# Refining a nanobody against a YwqK family antitoxin

The target is a YwqK family antitoxin from Bacteroidota, possibly a single domain of the protein.

Target sequence: MLKRMLYLSLMIVFTFNSLSAQKNEVEYKRLTEREKGIYYFNESLYSGSCFENYPNGQKGMEGAFKNGKRDGVWTWYYENGAKKRETVYCEGKIQGVSKIWYKNGNERFK

Starting nanobody: EVQLVESGGGLVQPGGSLRLSCAASGSISSLLLMAWYRQAPGKGRELVAGIFSTGTTEYADSVKGRFTISRDNAKNTLYLQMNSLRPEDTAVYYCAFEGEEGSPYDDPYYWGQGTLVTVSS

This is the structural model for those sequences.
């Protein structure tokens, strides 16, 4: 009995930790920009991953939000899967120089 | 809503200089890049110079040291000073403004109609 109760307790903890470690991910069109550069999901400032695909299913865009603002590396793609643009955000503001490419994979600035 | 009008193109001899201007009108909100592109006869359109929203400038290798991009925010005008011009610089030059936001198939590019630069004897 004691070992079964401990096992069930550990199983619950592991299941709980597994569920709580689940990544937030929302399609961009499901977000609402209520103020310039500030995004909500279901009435709350959004924190988590974001993506959008072309109609052909190819990844078109991906990035993350923190407290409703773009944060970290954002990547846009062409329909053929090649990178189009890579921009770093901090608290919704662009940081540094964005990398941009032609559709053939060559950088637009060398 | 954004309109871009280039000017300053023309015929110039090799070694000469030209200054291109791009006047922007309308509402410009979240810009990533203000840039000059060019398209030579029979070739694809290529990036020449750009100013990112951070203020950082970048140039294509073929024009480094000869061309200078700048902007006047009070006049909403982008400039390209072109020095030491070569016949290979002959092209239609386009001004382009790119926004920072959107889904992958929203293209916030705004383009001018182009100004012709001919470098010939």
């Amino acid at each position: 009995m004691l070992k079964r109760m401990l096992y069930l307790s550990l199983m619950i903890v592991f299941t709980f930790n597994s569920l709580s470690a689940q990544k937030n991910e929302v399609e961009y069109k499901r977000l609402t920009e209520r103020e310039k550069g500030i995004y909500y999901f279901n009435e709350s400032l959004y924190s988590g991953s974001c993506f959008e695909n072309y109609p052909n299913g190819q990844k078109g865009m991906e990035g993350a939000f923190k407290n409703g603002k773009r944060d970290g590396v954002w990547t846009w793609y062409y329909e053929n899967g090649a990178k189009k643009r890579e921009t770093v955000y901090c608290e919704g503001k662009i940081q540094g120089v964005s990398k941009i490419w032609y559709k053939n994979g060559n950088e637009r600035f060398k | 809503e954004v309109q871009l009008v280039e000017s300053g193109g023309g015929l110039v001899q090799p070694g000469g200089s030209l200054r291109l201007s791009c006047a922007a009108s309308g509402s410009i909100s979240s810009l990533l890049l203000m840039a000059w592109y060019r398209q030579a006869p029979g070739k694809g359109r290529e990036l020449v110079a750009g100013i990112f929203s951070t203020g950082t400038t970048e140039y294509a290798d073929s024009v480094k040291g000869r061309f200078t991009i700048s902007r006047d925010n009070a006049k909403n005008t982008l400039y390209l000073q072109m020095n030491s011009l070569r016949p290979e610089d002959t092209a239609v030059y386009y001004c382009a403004f790119e926004g920072e936001e959107g889904s992958p198939y929203d293209d916030p590019y705004y383009w001018g109609q182009g100004t012709l630069v001919t470098v010939s004897s």

Residues are numbered sequentially along each chain, not by an antibody scheme. All structures and binding outcomes here are computed predictions, not measurements.

The starting design uses all three CDRs and part of its framework. In CDR1, L32 rests on target R85. In CDR2, F52 lies against target V97, S98 and F109. Framework Y37 hydrogen-bonds to target R108, and framework L47 touches target R108 and F109. CDR3 reaches across the target's strands, with P104 against target E52, Y54, G60 and M61. Each trial modifies the best design so far, called the reference, and is compared with it.

Trial 1. With L32F, G102S and P104N together, the nanobody is predicted to bind far better. F32 keeps the contact with target R85 and extends to target S98 and I100, plausibly because a broad ring covers more strand surface than leucine. Binder E100 gains a salt bridge to target R85 and a side-chain hydrogen bond to target Y89. Meanwhile, position 102 loses its backbone hydrogen bond to target W76, and N104 holds none of the proline's contacts. No single swap can take the credit, and all three enter the reference.

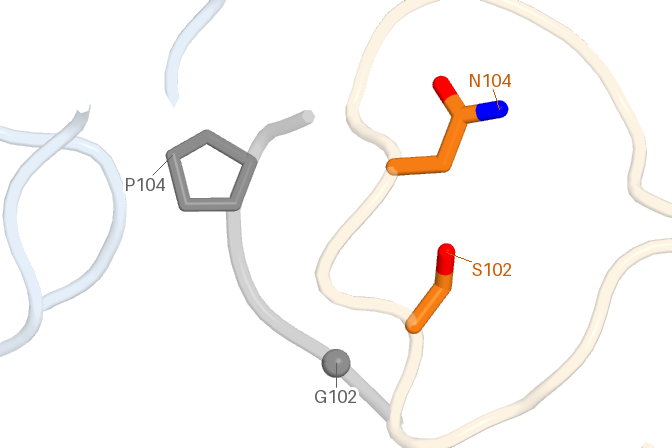
P104N and G102S, with the old binder overlaid on the new pose, old side chains gray and new ones orange; target residues, blue in these close-ups, are too distant to appear. Each close-up shows one of several predicted models, with close polar atoms joined by dashes; the text counts only contacts that most of the models share.

Trial 2. E101K and Y105H leave predicted binding about the same. Binder E101 hydrogen-bonds to target Y39 but sits near the like charge of target E33, whereas lysine only grazes target R70 and W76. H105 gives up the tyrosine's contact with target E52. Relief of repulsion may offset the losses, or these contacts may matter little. The reference stands.

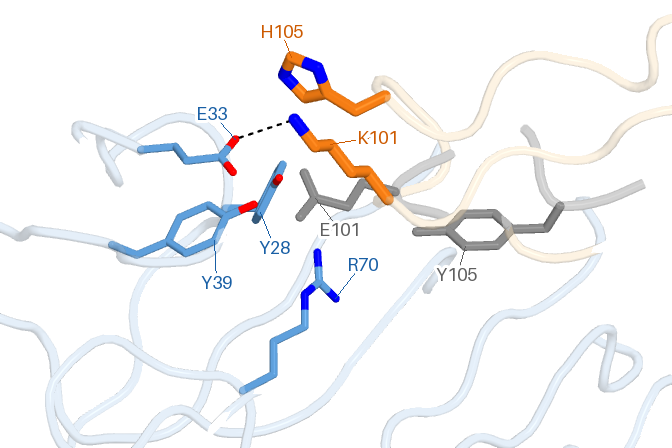
Y105H and E101K near target Y28, E33, Y39 and R70, with the old binder overlaid on the new pose.

Trial 3. F52M makes the design far less likely to bind, by the model. Methionine still reaches target I100 and F109 but loses target S98. Framework Y37 and L47 also let go of target R108, and L47 loses its backbone hydrogen bond to target Y102. New contacts, including a salt bridge from binder E58 to target R108, do not compensate. The rigid ring probably helps seat this whole side of the nanobody, and F52 stays.

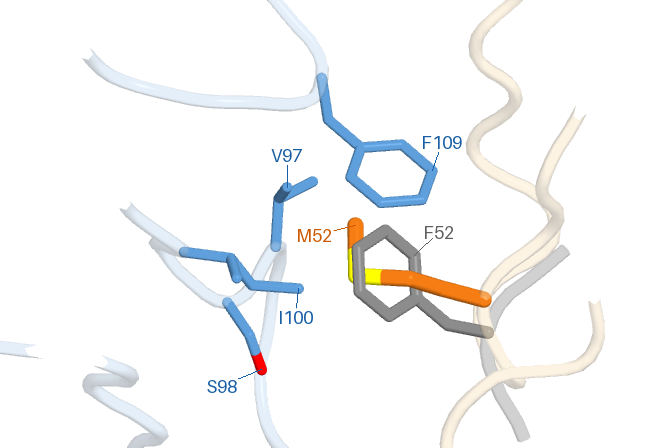
F52M beside target V97, S98, I100 and F109.

Trial 4. The pair S53G and S103E is predicted to bind far worse. The serines only brush target I94 and E52, respectively, yet the variant has no reliable placement. Glutamate could be repelled by target E52, and glycine could loosen CDR2, but the trial cannot separate these effects. Both swaps are dropped.

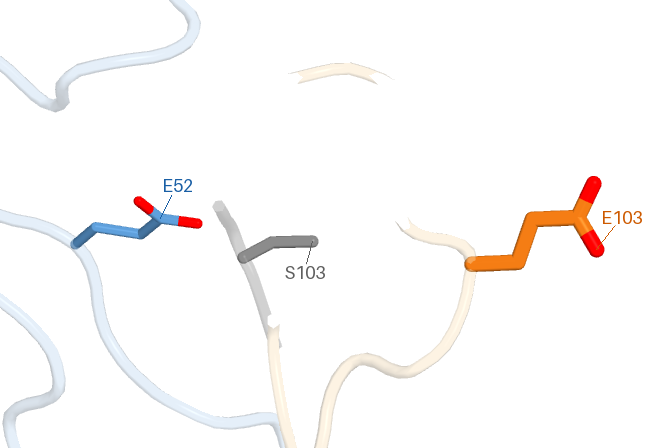
S103E near target E52, with the variant overlaid on the earlier pose.

Trial 5. Combining F52Y, S103R and Y105S gives far worse predicted binding, and the model cannot settle on a pose. Tyrosine adds a hydroxyl where binder F52 meets target S98, I100 and F109, which may suit that largely nonpolar patch poorly. Y105S removes a ring that lies against target E52. Arginine at 103 might complement that glutamate, but any benefit is hidden in this combination. None is kept.

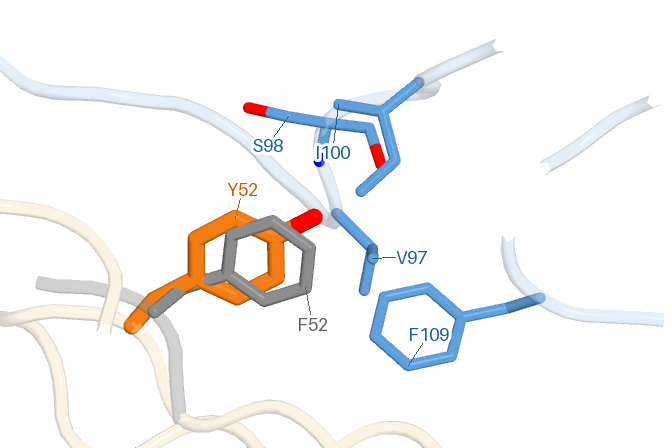
F52Y among target V97, S98, I100 and F109, with the variant overlaid on the earlier pose.

Trial 6. S102G restores the original glycine and makes no real difference to predicted binding. Serine has no lasting target contact, while the glycine backbone hydrogen-bonds to target Y28 and R70. This suggests that the gain in trial 1 comes from L32F, P104N or both. The reference keeps S102.

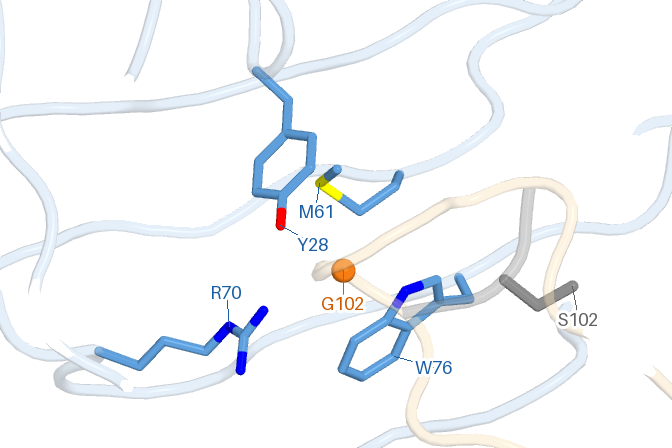
S102G near target Y28, M61, R70 and W76, with the old binder overlaid on the new pose.

Trial 7. T56I with S102W is predicted to bind better. Threonine only skims target V97, while isoleucine sits firmly against it, a natural match of branched hydrocarbons. W102 spreads over target E52, N53, Y54, G60, M61 and W76 and hydrogen-bonds to the backbone of target G60, occupying much of the surface that binder P104 covers in the starting design. Either swap could explain the gain, and both join the reference.

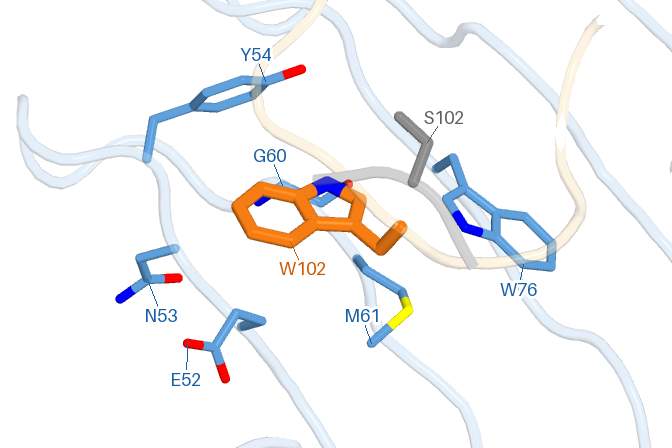
S102W against target E52, N53, Y54, G60, M61 and W76.

Trial 8. After D106H, the design is about as likely to bind as before, by the model. The aspartate's salt bridge to target K103 disappears, and histidine finds no stable partner. Binder Y105 loses a backbone hydrogen bond to target K84, while binder N104 gains a hydrogen bond to the backbone of target N53. The salt bridge appears dispensable, but the swap offers no advantage and is set aside.

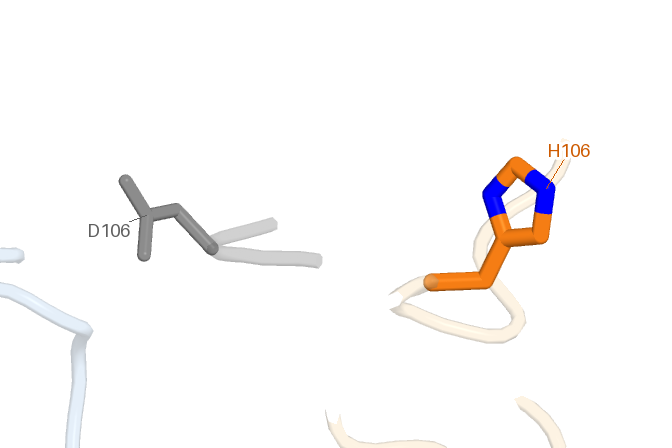
D106H, with the old binder overlaid on the new pose and no target residue near enough to draw.

Trial 9. E98T, E101L and P108D together are predicted to bind far worse, with no dependable pose. The swaps remove binder E98's salt bridge to target R108 and binder E101's hydrogen bond to target Y28. They also replace a proline that lightly touches target R108 and may shape CDR3. Losing the salt bridge is a plausible cause, though it is not tested alone. The reference is unchanged.

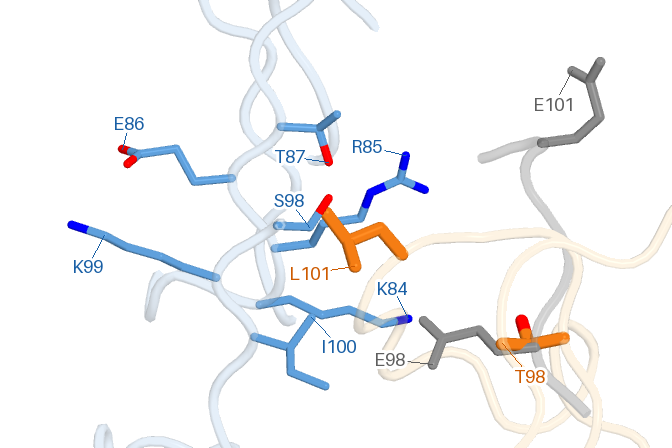
E101L and E98T with target K84, R85, E86, T87, S98, K99 and I100, the variant overlaid on the earlier pose.

Trial 10. F52N leaves the nanobody far less likely to bind, by the model. Phenylalanine contacts target V97, S98, I100 and F109, whereas the asparagine variant cannot be placed with confidence. A small polar amide is probably a poor cover for this patch. Since methionine also falls short, ring shape seems to matter along with hydrophobicity. F52 remains.

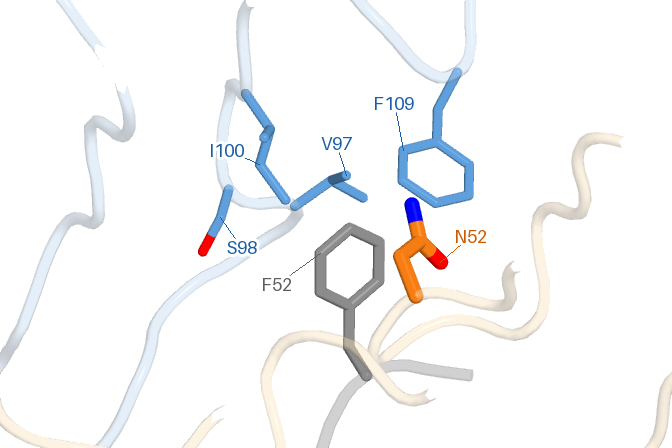
F52N beside target V97, S98, I100 and F109.

Trial 11. With E98W, W102Y and N104L, predicted binding is far worse and the pose is uncertain. The first swap removes the salt bridge to target R108, the second changes the ring lying between target Y54 and W76, and the third replaces an amide resting on target Y54. As in trial 9, losing binder E98 accompanies a large drop, but the cause is not isolated. The variant is discarded.

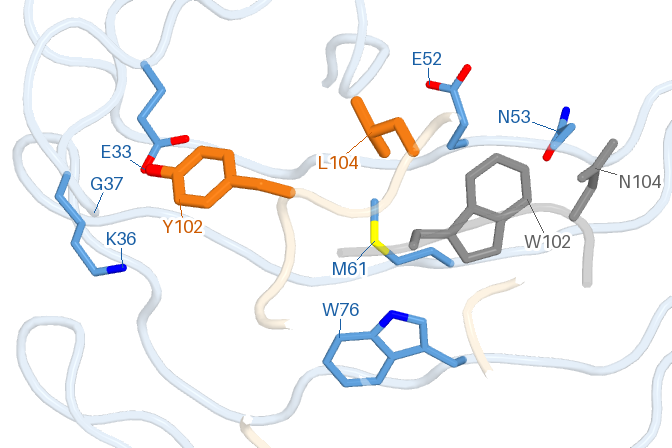
W102Y and N104L with target E33, K36, G37, E52, N53, M61 and W76, the variant overlaid on the earlier pose.

Trial 12. G50F is predicted to bind far worse. Binder G50 lies just within reach of target F109, and with phenylalanine there, no convincing complex emerges. Glycine probably leaves room for the target's ring, which a bulky side chain would crowd. G50 is retained.

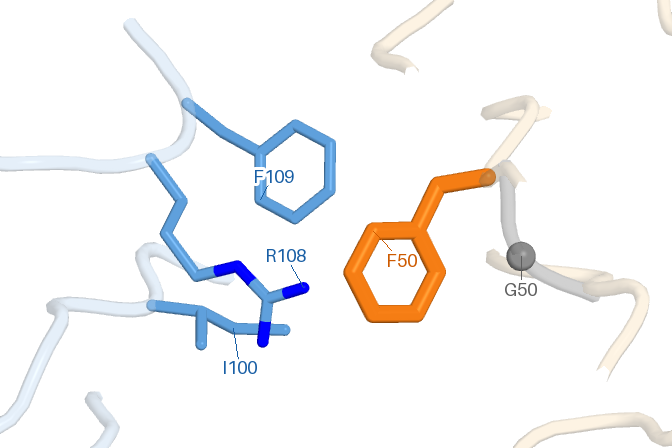
G50F near target I100, R108 and F109.

Trial 13. D106N leaves predicted binding essentially level. Asparagine has nearly the shape of aspartate without its charge, and it makes no persistent target contact. The salt bridge to target K103 is lost, as is binder Y105's backbone bond to target K84. This supports the inference from trial 8 that these contacts contribute little. The reference keeps D106.

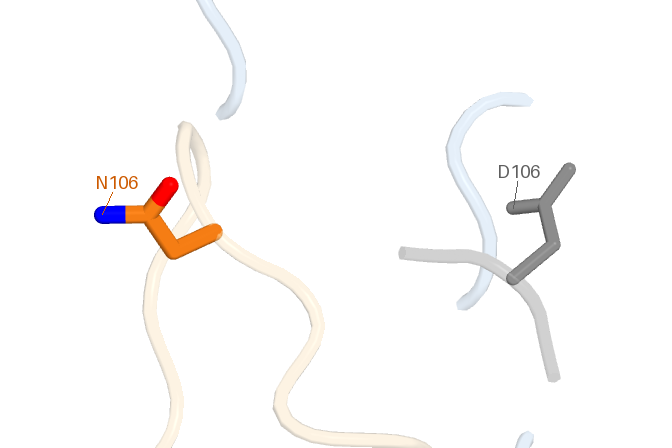
D106N, with the old binder overlaid on the new pose and no target residue in range.

Trial 14. By the model, G50H is far less likely to bind. Glycine's light touch on target F109 gives way to an unresolved pose. Histidine is more polar than phenylalanine yet fares similarly, which points to bulk as the shared problem. Glycine stays.

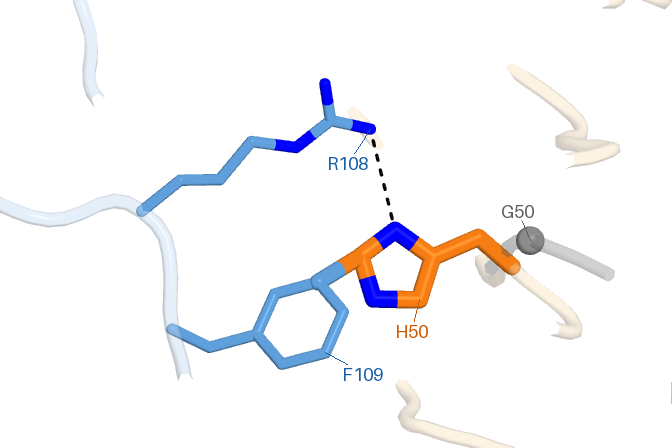
G50H near target R108 and F109.

Trial 15. W102Y on its own is predicted to bind better. Tyrosine gives up the tryptophan's broad contacts and makes a backbone hydrogen bond to target Y28. Binder E101 now lies against target W76, forms a salt bridge with target K84 and escapes the like charge of target E33, while binder S103 settles on target Y28. Binder Y105's bond to target K84 and D106's salt bridge are lost. The gain seems to come from a rearranged CDR3, and it suggests that the drop in trial 11 involves E98W or N104L. Y102 enters the reference.

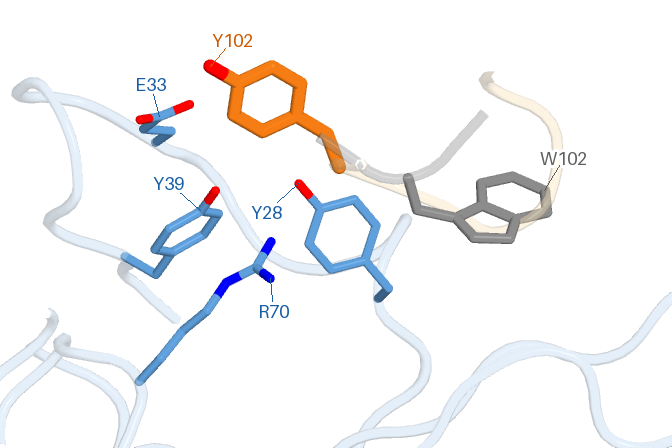
W102Y near target Y28, E33, Y39 and R70, with the old binder overlaid on the new pose.

Trial 16. S29L, L33S and E101V together give far worse predicted binding, without a trustworthy pose. Binder S29 only grazes target K36, and binder L33 lightly touches target I100 and F109. Valine cannot reproduce E101's salt bridge to target K84, which may matter in this loop arrangement, although the CDR1 swaps could be equally responsible. None is carried forward.

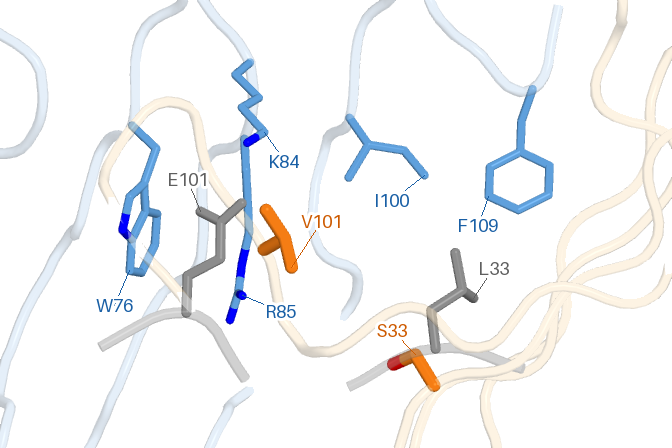
E101V and L33S with target W76, K84, R85, I100 and F109, the variant overlaid on the earlier pose.

The best design overall comes from trial 15. It carries L32F, T56I, G102Y and P104N, has a confidently modelled interface, and is predicted to bind far better than the start.

Final nanobody: EVQLVESGGGLVQPGGSLRLSCAASGSISSLFLMAWYRQAPGKGRELVAGIFSTGITEYADSVKGRFTISRDNAKNTLYLQMNSLRPEDTAVYYCAFEGEEYSNYDDPYYWGQGTLVTVSS

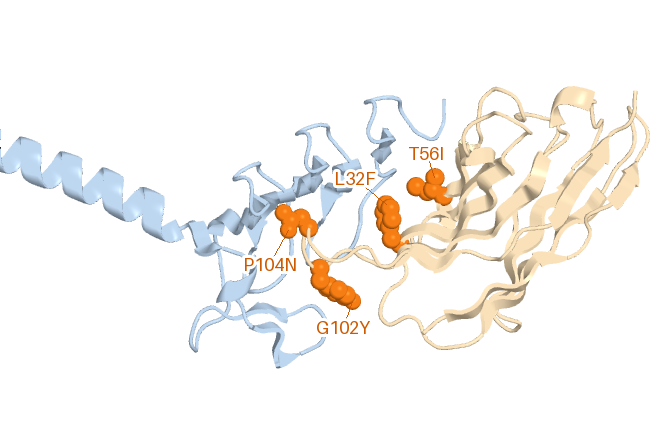
The final complex, with the target pale blue, the binder pale orange and side chains that differ from the start as orange spheres.

The predictions favor nonpolar cover for the patch around target V97, I100 and F109. The clearest requirements are phenylalanine at binder 52 and room at binder 50, where glycine works. Binder F32 and I56 extend this cover, though neither is tested alone, and framework Y37 and L47 hold target R108 and F109 alongside.

In CDR3, the favored design pairs acids with the target's basic residues: binder E98 with target R108, E100 with target R85, and E101 with target K84. Their individual worth is unresolved. Tyrosine is preferred to tryptophan at binder 102, apparently for the loop arrangement it allows, with binder N104 and Y105 lying against target E52. Binder 106 tolerates losing its charge.

The predictions argue against bulky rings at binder 50 and against flexible or polar replacements for binder F52. They also suggest caution in removing binder E98 or placing an acid at binder 103 near target E52, though those warnings rest on combined swaps.